Scientist: The target is the RNA-directed DNA polymerase from Thiolapillus sp., possibly just one domain of it.
Target sequence: MDNLRSLQTRLDSDDEYWIREEGFLGNWTLVPKSIDLPESNSSKGSLIFSSPAEAWEHACASLGERDGKEKAKAEFRLMAHVSLDFHVLSALWMLKVGCQYDRNLTASSYGNRLRRGEDGEINPLSLGSLKPYLKPFRDWRDNGIQSMRTALEDNKKIVAVTADVSSFYHELNPGFMLKDEFNCLFDLELTEEDAKLHRLFIAALQAWADKTPLKKGLPVGLPASAVVANMALIELDRMMERQVAPLYYGRYVDDFLLVMENGAGFDSTEDLWEWLFARSDGLLNWKDKEREAVRFKPAYLNDSQILFANSKNKVFLLSGEQGKRLVESIAWQIHQRASEWRALP
Starting binder sequence: GFPFFDFDESDSDEEVYEKALEVLEWLRDILENRGNFTEEELEMIIEAFRYAFELIAELFRRGFPDYRRIDRLYDLFQDVLMLLLQYILNN

Predicted complex (target, then binder):
Amino acid sequence: MDNLRSLQTRLDSDDEYWIREEGFLGNWTLVPKSIDLPESNSSKGSLIFSSPAEAWEHACASLGERDGKEKAKAEFRLMAHVSLDFHVLSALWMLKVGCQYDRNLTASSYGNRLRRGEDGEINPLSLGSLKPYLKPFRDWRDNGIQSMRTALEDNKKIVAVTADVSSFYHELNPGFMLKDEFNCLFDLELTEEDAKLHRLFIAALQAWADKTPLKKGLPVGLPASAVVANMALIELDRMMERQVAPLYYGRYVDDFLLVMENGAGFDSTEDLWEWLFARSDGLLNWKDKEREAVRFKPAYLNDSQILFANSKNKVFLLSGEQGKRLVESIAWQIHQRASEWRALP
Amino acid sequence: GFPFFDFDESDSDEEVYEKALEVLEWLRDILENRGNFTEEELEMIIEAFRYAFELIAELFRRGFPDYRRIDRLYDLFQDVLMLLLQYILNN
């Protein structure tokens, strides 16, 4: 009858079985994130498929053989289509719990933030009706670029680092949000009912992930996933601000831009990363001996794989007039990486 | 008045999208004015909201290709949900 009244009754009860029911969890589909074609006939907003094989098969059929043996590549996102009751639970969580978590993120985290009203308080009404994400993205990019320009005009030698997390939403286990080693980092003011809501919601997220082929990850299309994802990286933000003390650090969801003075005289990408590792109090290290990825591993993320692939990491050693000319190239590369979840104009 | 959208499976993808958008924009407008609703009016609002969700679900079932417009519908849906939830919690 009334989904909101039925949900209220279930939230008031001690029974938790309903969050694992197929009717509550809903379903999922695959949406092409990007399809790399040799021509301008690539298809953004292509059909939504329920399996990776179907999506890839469709993309391959539309491409044909090109340039001898040139190969098409496709990236997909797993999109959630959860029940209305799940959406209501998520919205209630955002109102009572998620806003408290988001409040603890620093100003260096620009992407997917809860909007604030003119009085500076978080405005929960604005989360789903995006202001175009263009302003926070522009602010992030432009503040970073300006920090580089200012330092170069002062004849400083600088290092700029751009990096992004591989498959960020699909690698996270939200269970860290229930761990004491995470929650001790904040002054949360949860009532007993809010704490129950929080536990239930995180359990629902985990139950949803268990239905998918990945057995992990966050439901894309659910705004609470953005808060969870941002919080996963909070200790990276704090480490950069407190222990690196850069000219600029900013993060847009899973992309970060770091600008430092090159006083130590870094001569290689490896020198930079080893310098950061030494200051990270164990948060950052090489994934393995091949050094193909940097791993972010705070104590609370034992169940998640957070990697910055070196194939996507960029380190720029900038000085003089050549450095000034290259700043626009860095802005363009930031633009190319930032759209994993949403297309940018 | 309360519009009833009983989508027809023969409706085009664009028609389903426009119906969802119209309902959600209408709901946002009336909820933002923060009127006091009778119990009957609130039930009509909740039912309209449920229909909007069903239209979005239909776009997913059809494989609507314009995911940017689907994202816009979800954003608007989330705004309406938060307005409605806030009204219910405060009244």
């Amino acid at each position: 009858m009334d989904n909101l009244r039925s949900l209220q009754t279930r939230l008031d009860s001690d029974d938790e079985y309903w969050i694992r029911e197929e009717g509550f969890l809903g379903n999922w589909t695959l949406v092409p994130k990007s399809i790399d074609l040799p021509e301008s006939n690539s298809s953004k907003g292509s059909l939504i498929f329920s399996s990776p094989a179907e999506a890839w098969e469709h993309a391959c059929a539309s491409l044909g053989e090109r340039d001898g043996k040139e190969k098409a590549k496709a990236e997909f996102r797993l999109m959630a289509h959860v029940s209305l009751d799940f959406h209501v639970l998520s919205a209630l969580w955002m109102l009572k719990v998620g806003c408290q978590y988001d409040r603890n993120l620093t100003a260096s985290s620009y992407g997917n933030r809860l909007r604030r009203g003119e009085d500076g308080e978080i405005n929960p009404l604005s989360l789903g009706s995006l202001k175009p994400y263009l302003k926070p993205f522009r602010d992030w990019r432009d503040n970073g670029i300006q920090s580089m320009r200012t330092a170069l005009e002062d004849n400083k030698k600088i290092v700029a680092v751009t990096a992004d997390v591989s498959s960020f939403y699909h690698e996270l286990n939200p269970g860290f949000m229930l761990k004491d080693e995470f929650n001790c980092l904040f002054d949360l003011e949860l009532t007993e009912e809010d704490a129950k809501l929080h536990r239930l919601f995180i359990a629902a997220l985990q139950a949803w992930a268990d239905k998918t082929p990945l057995k992990k990850g966050l439901p894309v299309g659910l705004p609470a996933s953005a808060v969870v994802a941002n919080m996963a990286l909070i200790e990276l933000d704090r480490m950069m601000e407190r222990q690196v003390a850069p000219l600029y650090y900013g993060r847009y969801v899973d992309d970060f831009l770091l600008v430092m003075e090159n006083g130590a005289g870094f001569d290689s990408t490896e020198d930079l990363w080893e310098w950061l590792f030494a200051r990270s109090d164990g948060l950052l290290n090489w994934k393995d001996k091949e050094r193909e990825a940097v791993r972010f591993k705070p104590a609370y993320l034992n169940d998640s794989q957070i990697l910055f692939a070196n194939s996507k990491n960029k380190v720029f050693l900038l000085s003089g007039e050549q450095g000034k000319r290259l700043v626009e190239s860095i802005a363009w590369q930031i633009h190319q990486r930032a759209s994993e979840w949403r297309a940018l104009p | 008045g309360f519009p009833f959208f009983d989508f027809d499976e023969s409706d085009s993808d664009e028609e389903v999208y426009e119906k969802a958008l119209e309902v959600l924009e209408w709901l946002r407008d009336i909820l933002e004015n923060r009127g006091n609703f009778t119990e009957e009016e609130l039930e009509m609002i909740i039912e309209a909201f449920r229909y909007a969700f069903e239209l979005i679900a239909e776009l997913f079932r059809r494989g609507f290709p314009d995911y940017r417009r689907i994202d816009r519908l979800y954003d608007l849906f989330q705004d309406v949900l938060m307005l409605l939830l806030q009204y219910i919690l405060n009244n």
Every structure and binding effect discussed here is computed, not measured; the effects are plausible, but they remain predictions. Take the starting binder as the baseline. What do R68K and L89I, both on the binder's third helix, do to binding?

Colleague: Nothing notable; predicted binding holds steady, so the baseline stays. Arg68 only grazes the target's Ala343, and Lys68 settles against it a little more firmly. Leu89 lightly touches the target's Leu92 and Leu95, and Ile89 does the same. Both substitutions preserve the character of the side chain, positive for positive and greasy for greasy, which probably explains why so little changes.

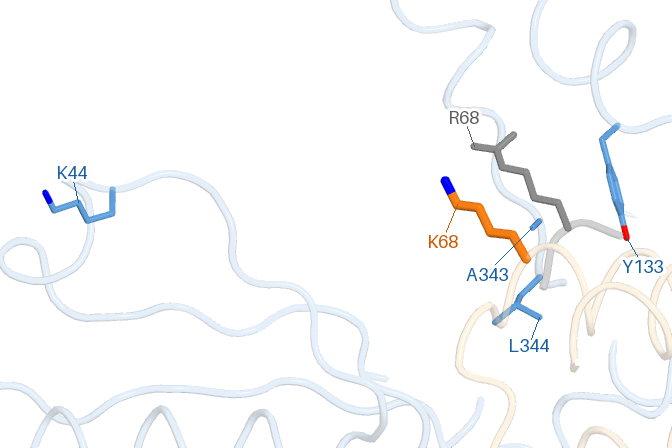
R68K in close-up, with the old side chain gray, the new one orange and the target's Lys44, Tyr133, Ala343 and Leu344 blue. The close-ups each come from a single predicted structure, whose polar contacts are dashed; the text follows the consensus of the predictions, so the two can differ.

Scientist: Next round, same baseline: F77Y and D79M, also on helix 3. Would the binder bind better or worse after them?

Colleague: Much worse, according to the prediction, and neither is kept. Phe77 lies against the target's Leu84 and His87; Tyr77 keeps only His87. Asp79 hydrogen-bonds to the backbone of the target's Gly128 and Ser129 and to Ser129 itself. Met79 has none of those bonds and rests on the target's Pro124 and Leu125 instead. A likely reason is that methionine's nonpolar side chain can't replace the hydrogen bonds of an acid, though the pair was changed together, so the blame can't be divided.

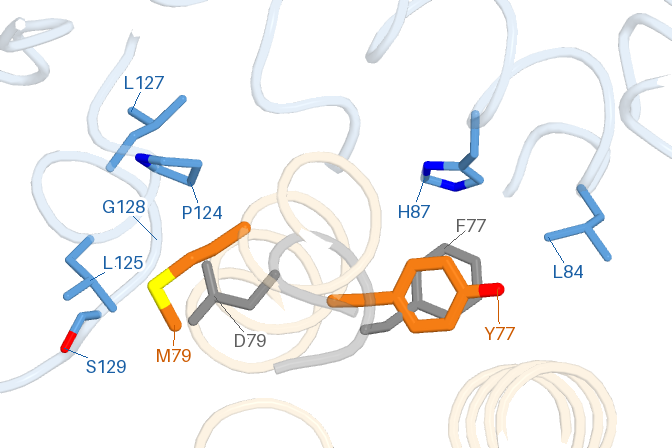
D79M and F77Y in close-up, with the target's Leu84, His87, Pro124, Leu125, Leu127, Gly128 and Ser129.

Scientist: Now F53M on helix 2 with Q78E on helix 3. Any binding benefit from those?

Colleague: None. The pair is a large predicted liability, and the baseline stands. Phe53 covers four target residues: His81, Ser83, Leu84 and His87. Met53 holds on to His81 alone. Gln78 hydrogen-bonds to the target's His87 and packs against Pro223, and Glu78 still does both. The visible loss is therefore at position 53, where a slim, flexible chain seems a poor stand-in for a broad aromatic ring. That is an inference, since neither substitution was tried alone.

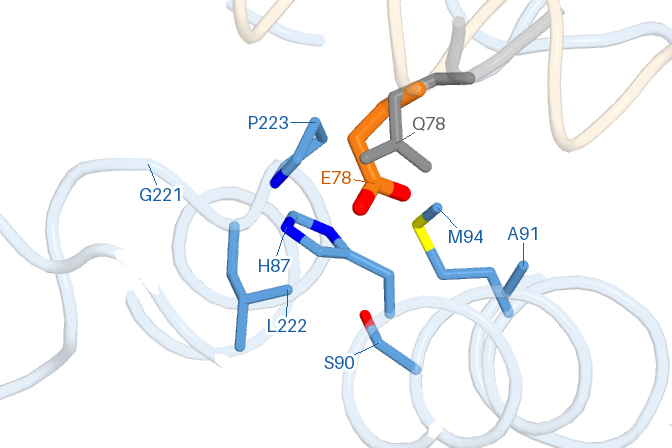
Q78E in close-up, with the target's His87, Ser90, Ala91, Met94, Gly221, Leu222 and Pro223.

Scientist: Next, Y74F and L76M, both on helix 3. What do they do to binding?

Colleague: No real change is predicted, and the baseline carries on. Tyr74 hydrogen-bonds to the target's His81 and packs against His87. Phe74, lacking the hydroxyl, loses the bond but keeps the packing. Residue 76 has no steady contact with the target as either leucine or methionine. The hydrogen bond to His81 may therefore be worth little here, although a small effect from L76M could be hiding its cost.

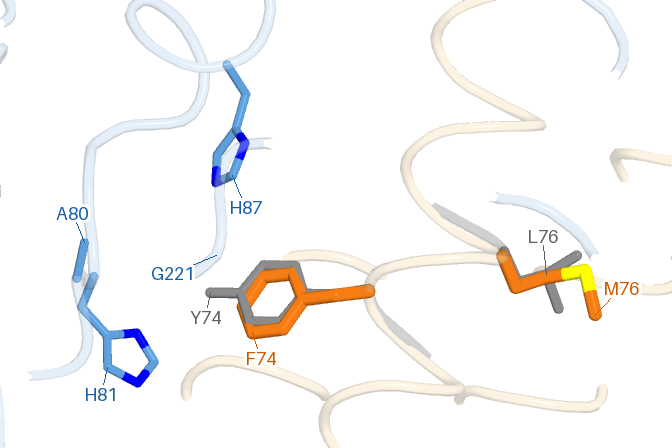
Y74F and L76M in close-up, with the target's Ala80, His81, His87 and Gly221.

Scientist: Then E43L on helix 2 and D71H on helix 3. Does the binder bind better or worse with them?

Colleague: Neither; it should be about the same, so the baseline is unchanged. Glu43 just brushes the target's Arg5, and Leu43 has no steady contact. Asp71 sits near the target's Met79, while His71 packs against Leu344. The binder also shifts in its modelled pose: Phe49 lets go of the target's Leu84, while Met82 picks up Met94. Gains and losses seem to offset each other. Both positions look peripheral, which would fit the small effect.

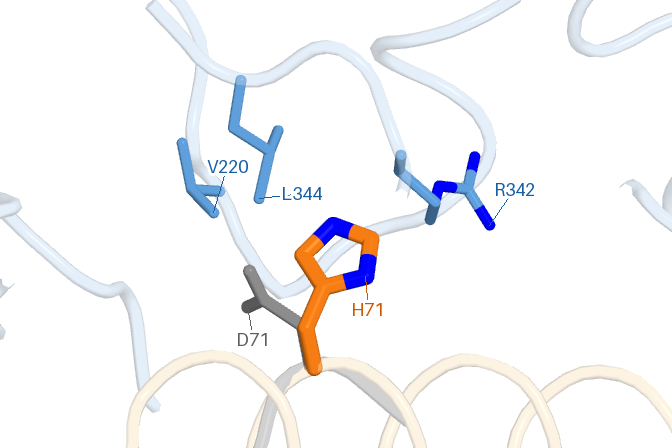
D71H in close-up, the old binder laid onto the new pose, with the target's Val220, Arg342 and Leu344.

Scientist: Next round: R68G and M82I on helix 3. Any binding benefit?

Colleague: No benefit and no harm in the prediction; the baseline remains. Arg68 had only a faint touch on the target's Ala343, and Gly68 has nothing steady. Met82 packs on the target's Ala91, Leu95 and Pro124. Ile82 keeps the first two and exchanges Pro124 for Leu127 and Gly128. The pose moves a little, and Phe49 and Arg50 both lose their packing on the target's Leu84. One nonpolar side chain replacing another at 82 probably helps that patch stay covered.

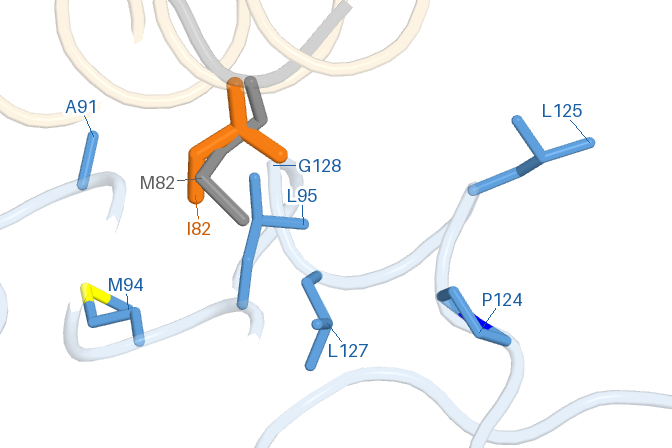
M82I in close-up, with the target's Ala91, Met94, Leu95, Pro124, Leu125, Leu127 and Gly128.

Scientist: What about F60I on helix 2 with L85F on helix 3? What do they do to binding?

Colleague: They weaken it severely, by prediction, and are dropped. Phe60 spans the target's Thr29, Met79 and His81; Ile60 keeps only Thr29. Leu85 packs on the target's Ala91 and Leu92. Phe85 keeps Leu92, loses Ala91, and adds Leu4 and Leu95. The whole pose shifts as well, and Gln78 loses its hydrogen bond to the target's His87. Isoleucine is probably too small to cover what Phe60 covered, but the bulkier residue at 85 could equally be at fault.

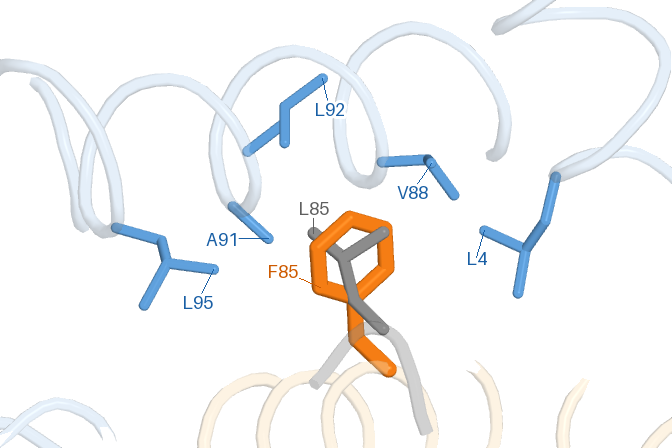
L85F in close-up, with the target's Leu4, Val88, Ala91, Leu92 and Leu95.

Scientist: Next, F53Y on helix 2 and Y74I on helix 3. Is the binder better or worse for them?

Colleague: Better, in the prediction. Both substitutions are carried forward, and this design becomes the new baseline. Tyr53 still packs on the target's Ser83, Leu84 and His87, and its side chain now hydrogen-bonds to the backbone of Val82 and Leu84. Ile74 leaves the target's His81 and His87 for Gly221 and Pro223. A plausible reason is that tyrosine keeps the aromatic ring at 53 while adding a polar group. How much Ile74 contributes can't be separated out.

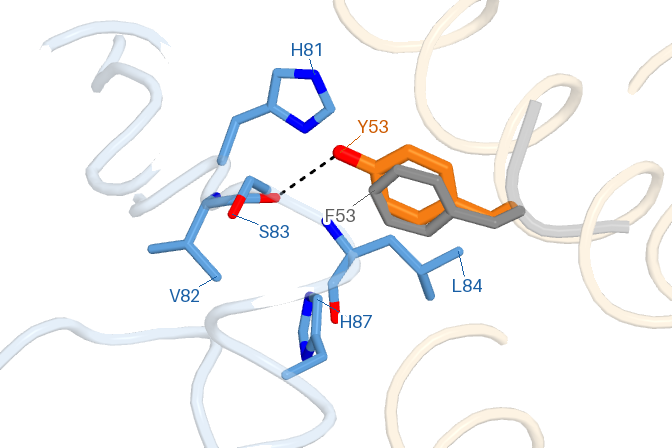
F53Y in close-up, with the target's His81, Val82, Ser83, Leu84 and His87.

Scientist: On that new baseline, F77A and Q78M, neighbours on helix 3. Any binding benefit?

Colleague: No, a heavy predicted loss, and the baseline stays. Phe77 packs on the target's Leu84 and His87, while Ala77 reaches nothing steadily. Gln78 rests on the target's Pro223; Met78 keeps that and adds His87, Ala91 and Met94. So one position empties while the other fills. Alanine's tiny side chain likely leaves a gap at 77 that the extra contacts from Met78 don't make up for, but that's a reading of the pair, not a proof.

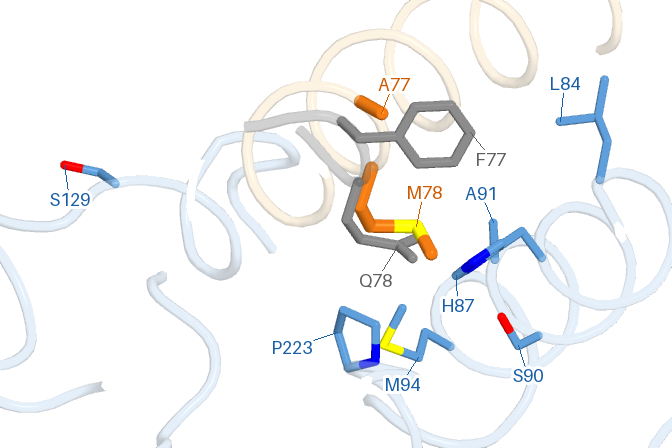
Q78M and F77A in close-up, with the target's Leu84, His87, Ser90, Ala91, Met94, Ser129 and Pro223.

Scientist: Now P65D and D66N, in the loop between helices 2 and 3. What do they do to binding?

Colleague: Nothing much; binding is predicted to hold level, and the baseline is kept. Pro65 barely meets the target's Val31, whereas Asp65 hydrogen-bonds to the target's Ser51. Residue 66 makes no steady contact as aspartate or asparagine. One new polar contact at the rim apparently adds little, perhaps because water can satisfy the same groups when the binder is free.

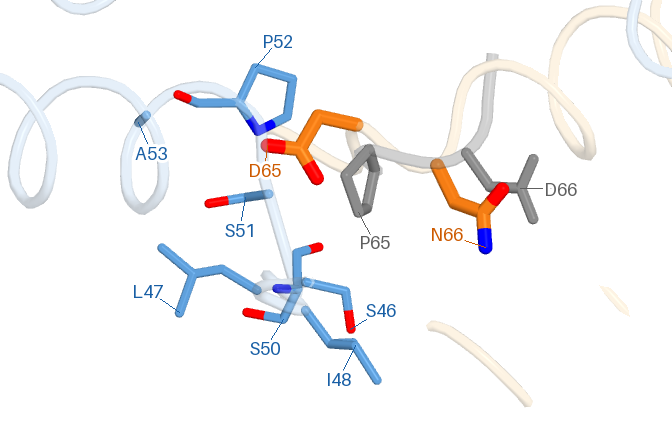
P65D and D66N in close-up, with the target's Ser46, Leu47, Ile48, Ser50, Ser51, Pro52 and Ala53.

Scientist: Next, F49Y and A57F, both on helix 2. Does the binder bind better or worse?

Colleague: Far worse, the prediction says, so the baseline stands. Yet the contacts look richer: Phe49 and Ala57 only graze the target's Leu84 and His81, while Tyr49 and Phe57 pack firmly on those same residues. The contacts don't explain the drop. Phenylalanine is far larger than alanine, so crowding at 57 is possible, but nothing here shows it directly.

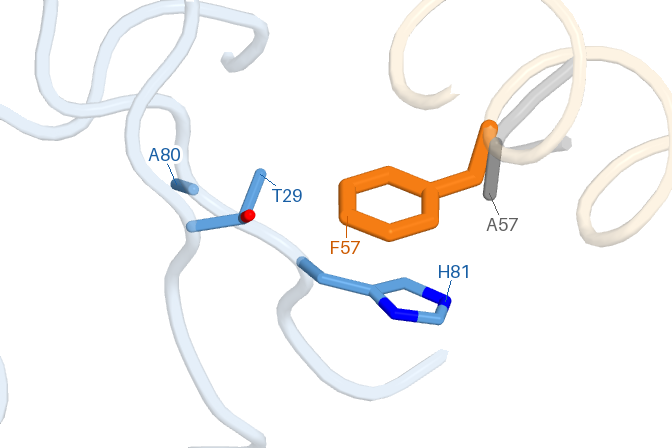
A57F in close-up, the old binder laid onto the new pose, with the target's Thr29, Ala80 and His81.

Scientist: Then D75W and F77L on helix 3. Any binding benefit from these?

Colleague: Yes, a predicted benefit. Both are carried forward, giving a new baseline. Asp75 has only a light touch on the target's Ser129; Trp75 packs across Leu127, Gly128 and Pro223. Leu77 keeps the target's His87 but gives up Leu84. The broad, mostly nonpolar tryptophan probably suits this patch better than a small charged acid. Leu77 is at least tolerated in this company, though its own share is unknown.

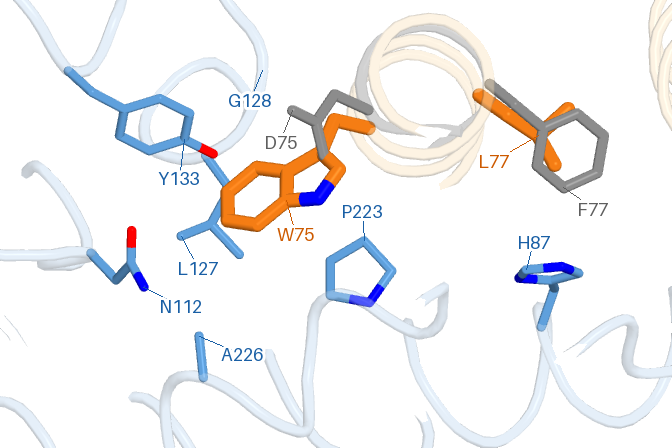
D75W and F77L in close-up, with the target's His87, Asn112, Leu127, Gly128, Tyr133, Pro223 and Ala226.

Scientist: On this baseline, I56M on helix 2 and I74Y on helix 3. What do they do to binding?

Colleague: They are predicted to weaken it greatly, and the baseline is retained. Ile56 has no steady contact with the target, and Ile74 packs on its Gly221 and Pro223. For the variant, the model settles on no reliable placement, so there are no new contacts to compare. Tyrosine did sit at 74 in the starting binder, but its neighbour was Asp75 then, not Trp75. Two bulky aromatics side by side may crowd each other; that's tentative, and I56M may matter too.

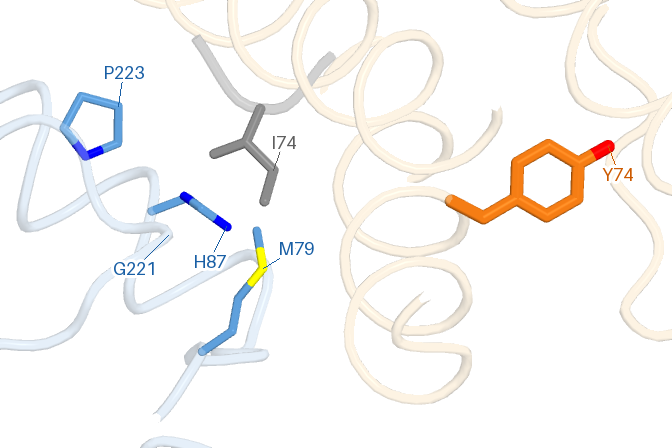
I74Y in close-up, the variant laid onto the earlier design's pose, with the target's Met79, His87, Gly221 and Pro223.

Scientist: Next, Q86R and L89M on helix 3. Would binding be better or worse?

Colleague: Neither, it should be similar, and the baseline stays. Gln86 packs on the target's Leu95 and Pro124. Arg86 keeps Pro124, loses Leu95, and its side chain hydrogen-bonds to the backbone of Ile122. Met89 makes the same sort of faint contacts as Leu89. Meanwhile Asp79 loses its hydrogen bond to the backbone of the target's Ser129. The new bond and the lost one may roughly cancel.

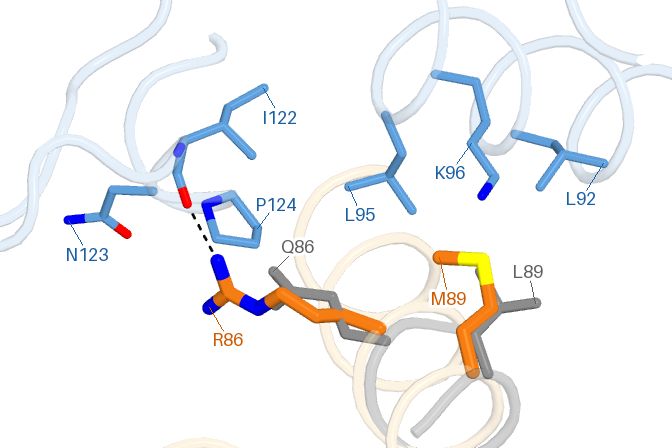
Q86R and L89M in close-up, with the target's Leu92, Leu95, Lys96, Ile122, Asn123 and Pro124.

Scientist: And L42D with E43P, near the start of helix 2. Any binding benefit?

Colleague: None; it's a serious predicted liability, and the baseline is unchanged. Leu42 packs on the target's Met1, while Glu43 touches nothing steadily. Again the variant has no trustworthy modelled pose, so its contacts can't be read. Proline tends to disrupt a helix, and aspartate puts a charge where a greasy residue met Met1. Either could be responsible.

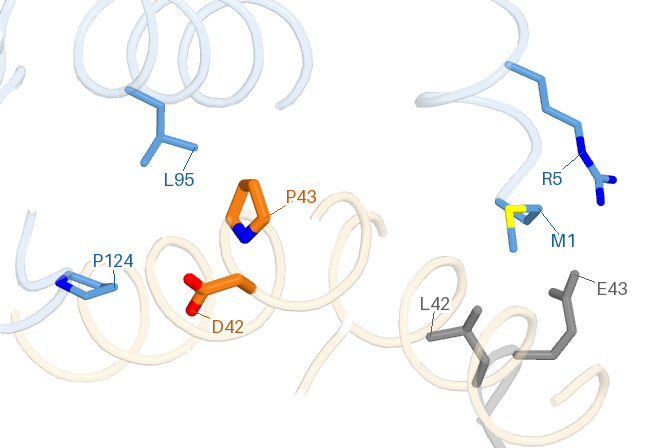
L42D and E43P in close-up, the variant laid onto the earlier design's pose, with the target's Met1, Arg5, Leu95 and Pro124.

Scientist: So which design is the overall best, and how does it differ from the start?

Colleague: It's the baseline that came out of the D75W and F77L round. It carries F53Y, Y74I, D75W and F77L, and is predicted to bind far better than the starting binder.
Final binder sequence: GFPFFDFDESDSDEEVYEKALEVLEWLRDILENRGNFTEEELEMIIEAFRYAYELIAELFRRGFPDYRRIDRLIWLLQDVLMLLLQYILNN

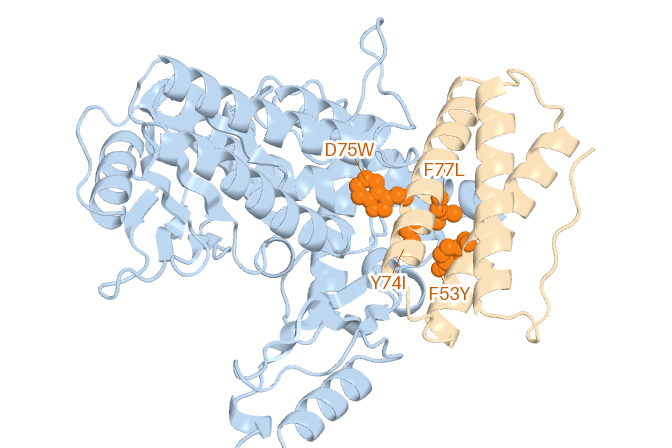
The whole final complex, target pale blue and binder pale orange, with the side chains that differ from the start as orange spheres.

Scientist: What does this target want from a binder, then?

Colleague: The predictions favor a mostly nonpolar face on helices 2 and 3, with a few well-placed polar groups. On helix 2, they favor an aromatic at 53, ideally tyrosine, which can pack by the target's His87 and also hydrogen-bond to the backbone of Val82 and Leu84. Phenylalanine at 60 covers the target's Thr29, Met79 and His81, and leucine at 42 meets Met1. Keeping Phe49 and Ala57 is the cautious choice, since changing them together went badly for unclear reasons.

On helix 3, the best design has isoleucine at 74 and tryptophan at 75, both against the target's Pro223, and leucine at 77 against His87. Asp79 is worth keeping for its hydrogen bonds to the backbone of Gly128 and Ser129. Position 82 accepts methionine or isoleucine over the target's Ala91 and Leu95, and Leu85 fits nearby against Ala91 and Leu92.

Scientist: And what should be avoided?

Colleague: Shrinking the large side chains at 53 and 60, or emptying 77 down to alanine; each came with a large predicted loss, though always alongside a second substitution. The same caution applies to tyrosine at 77, to methionine at 79, to tyrosine at 74 once Trp75 is present, and to the aspartate and proline pair at 42 and 43. Positions 65, 66, 68, 71, 76 and 89 look forgiving, at least for the substitutions tried, so they offer freedom more than binding strength. A fuller set of contacts isn't enough by itself: F49Y with A57F gained packing and was still predicted to bind far worse.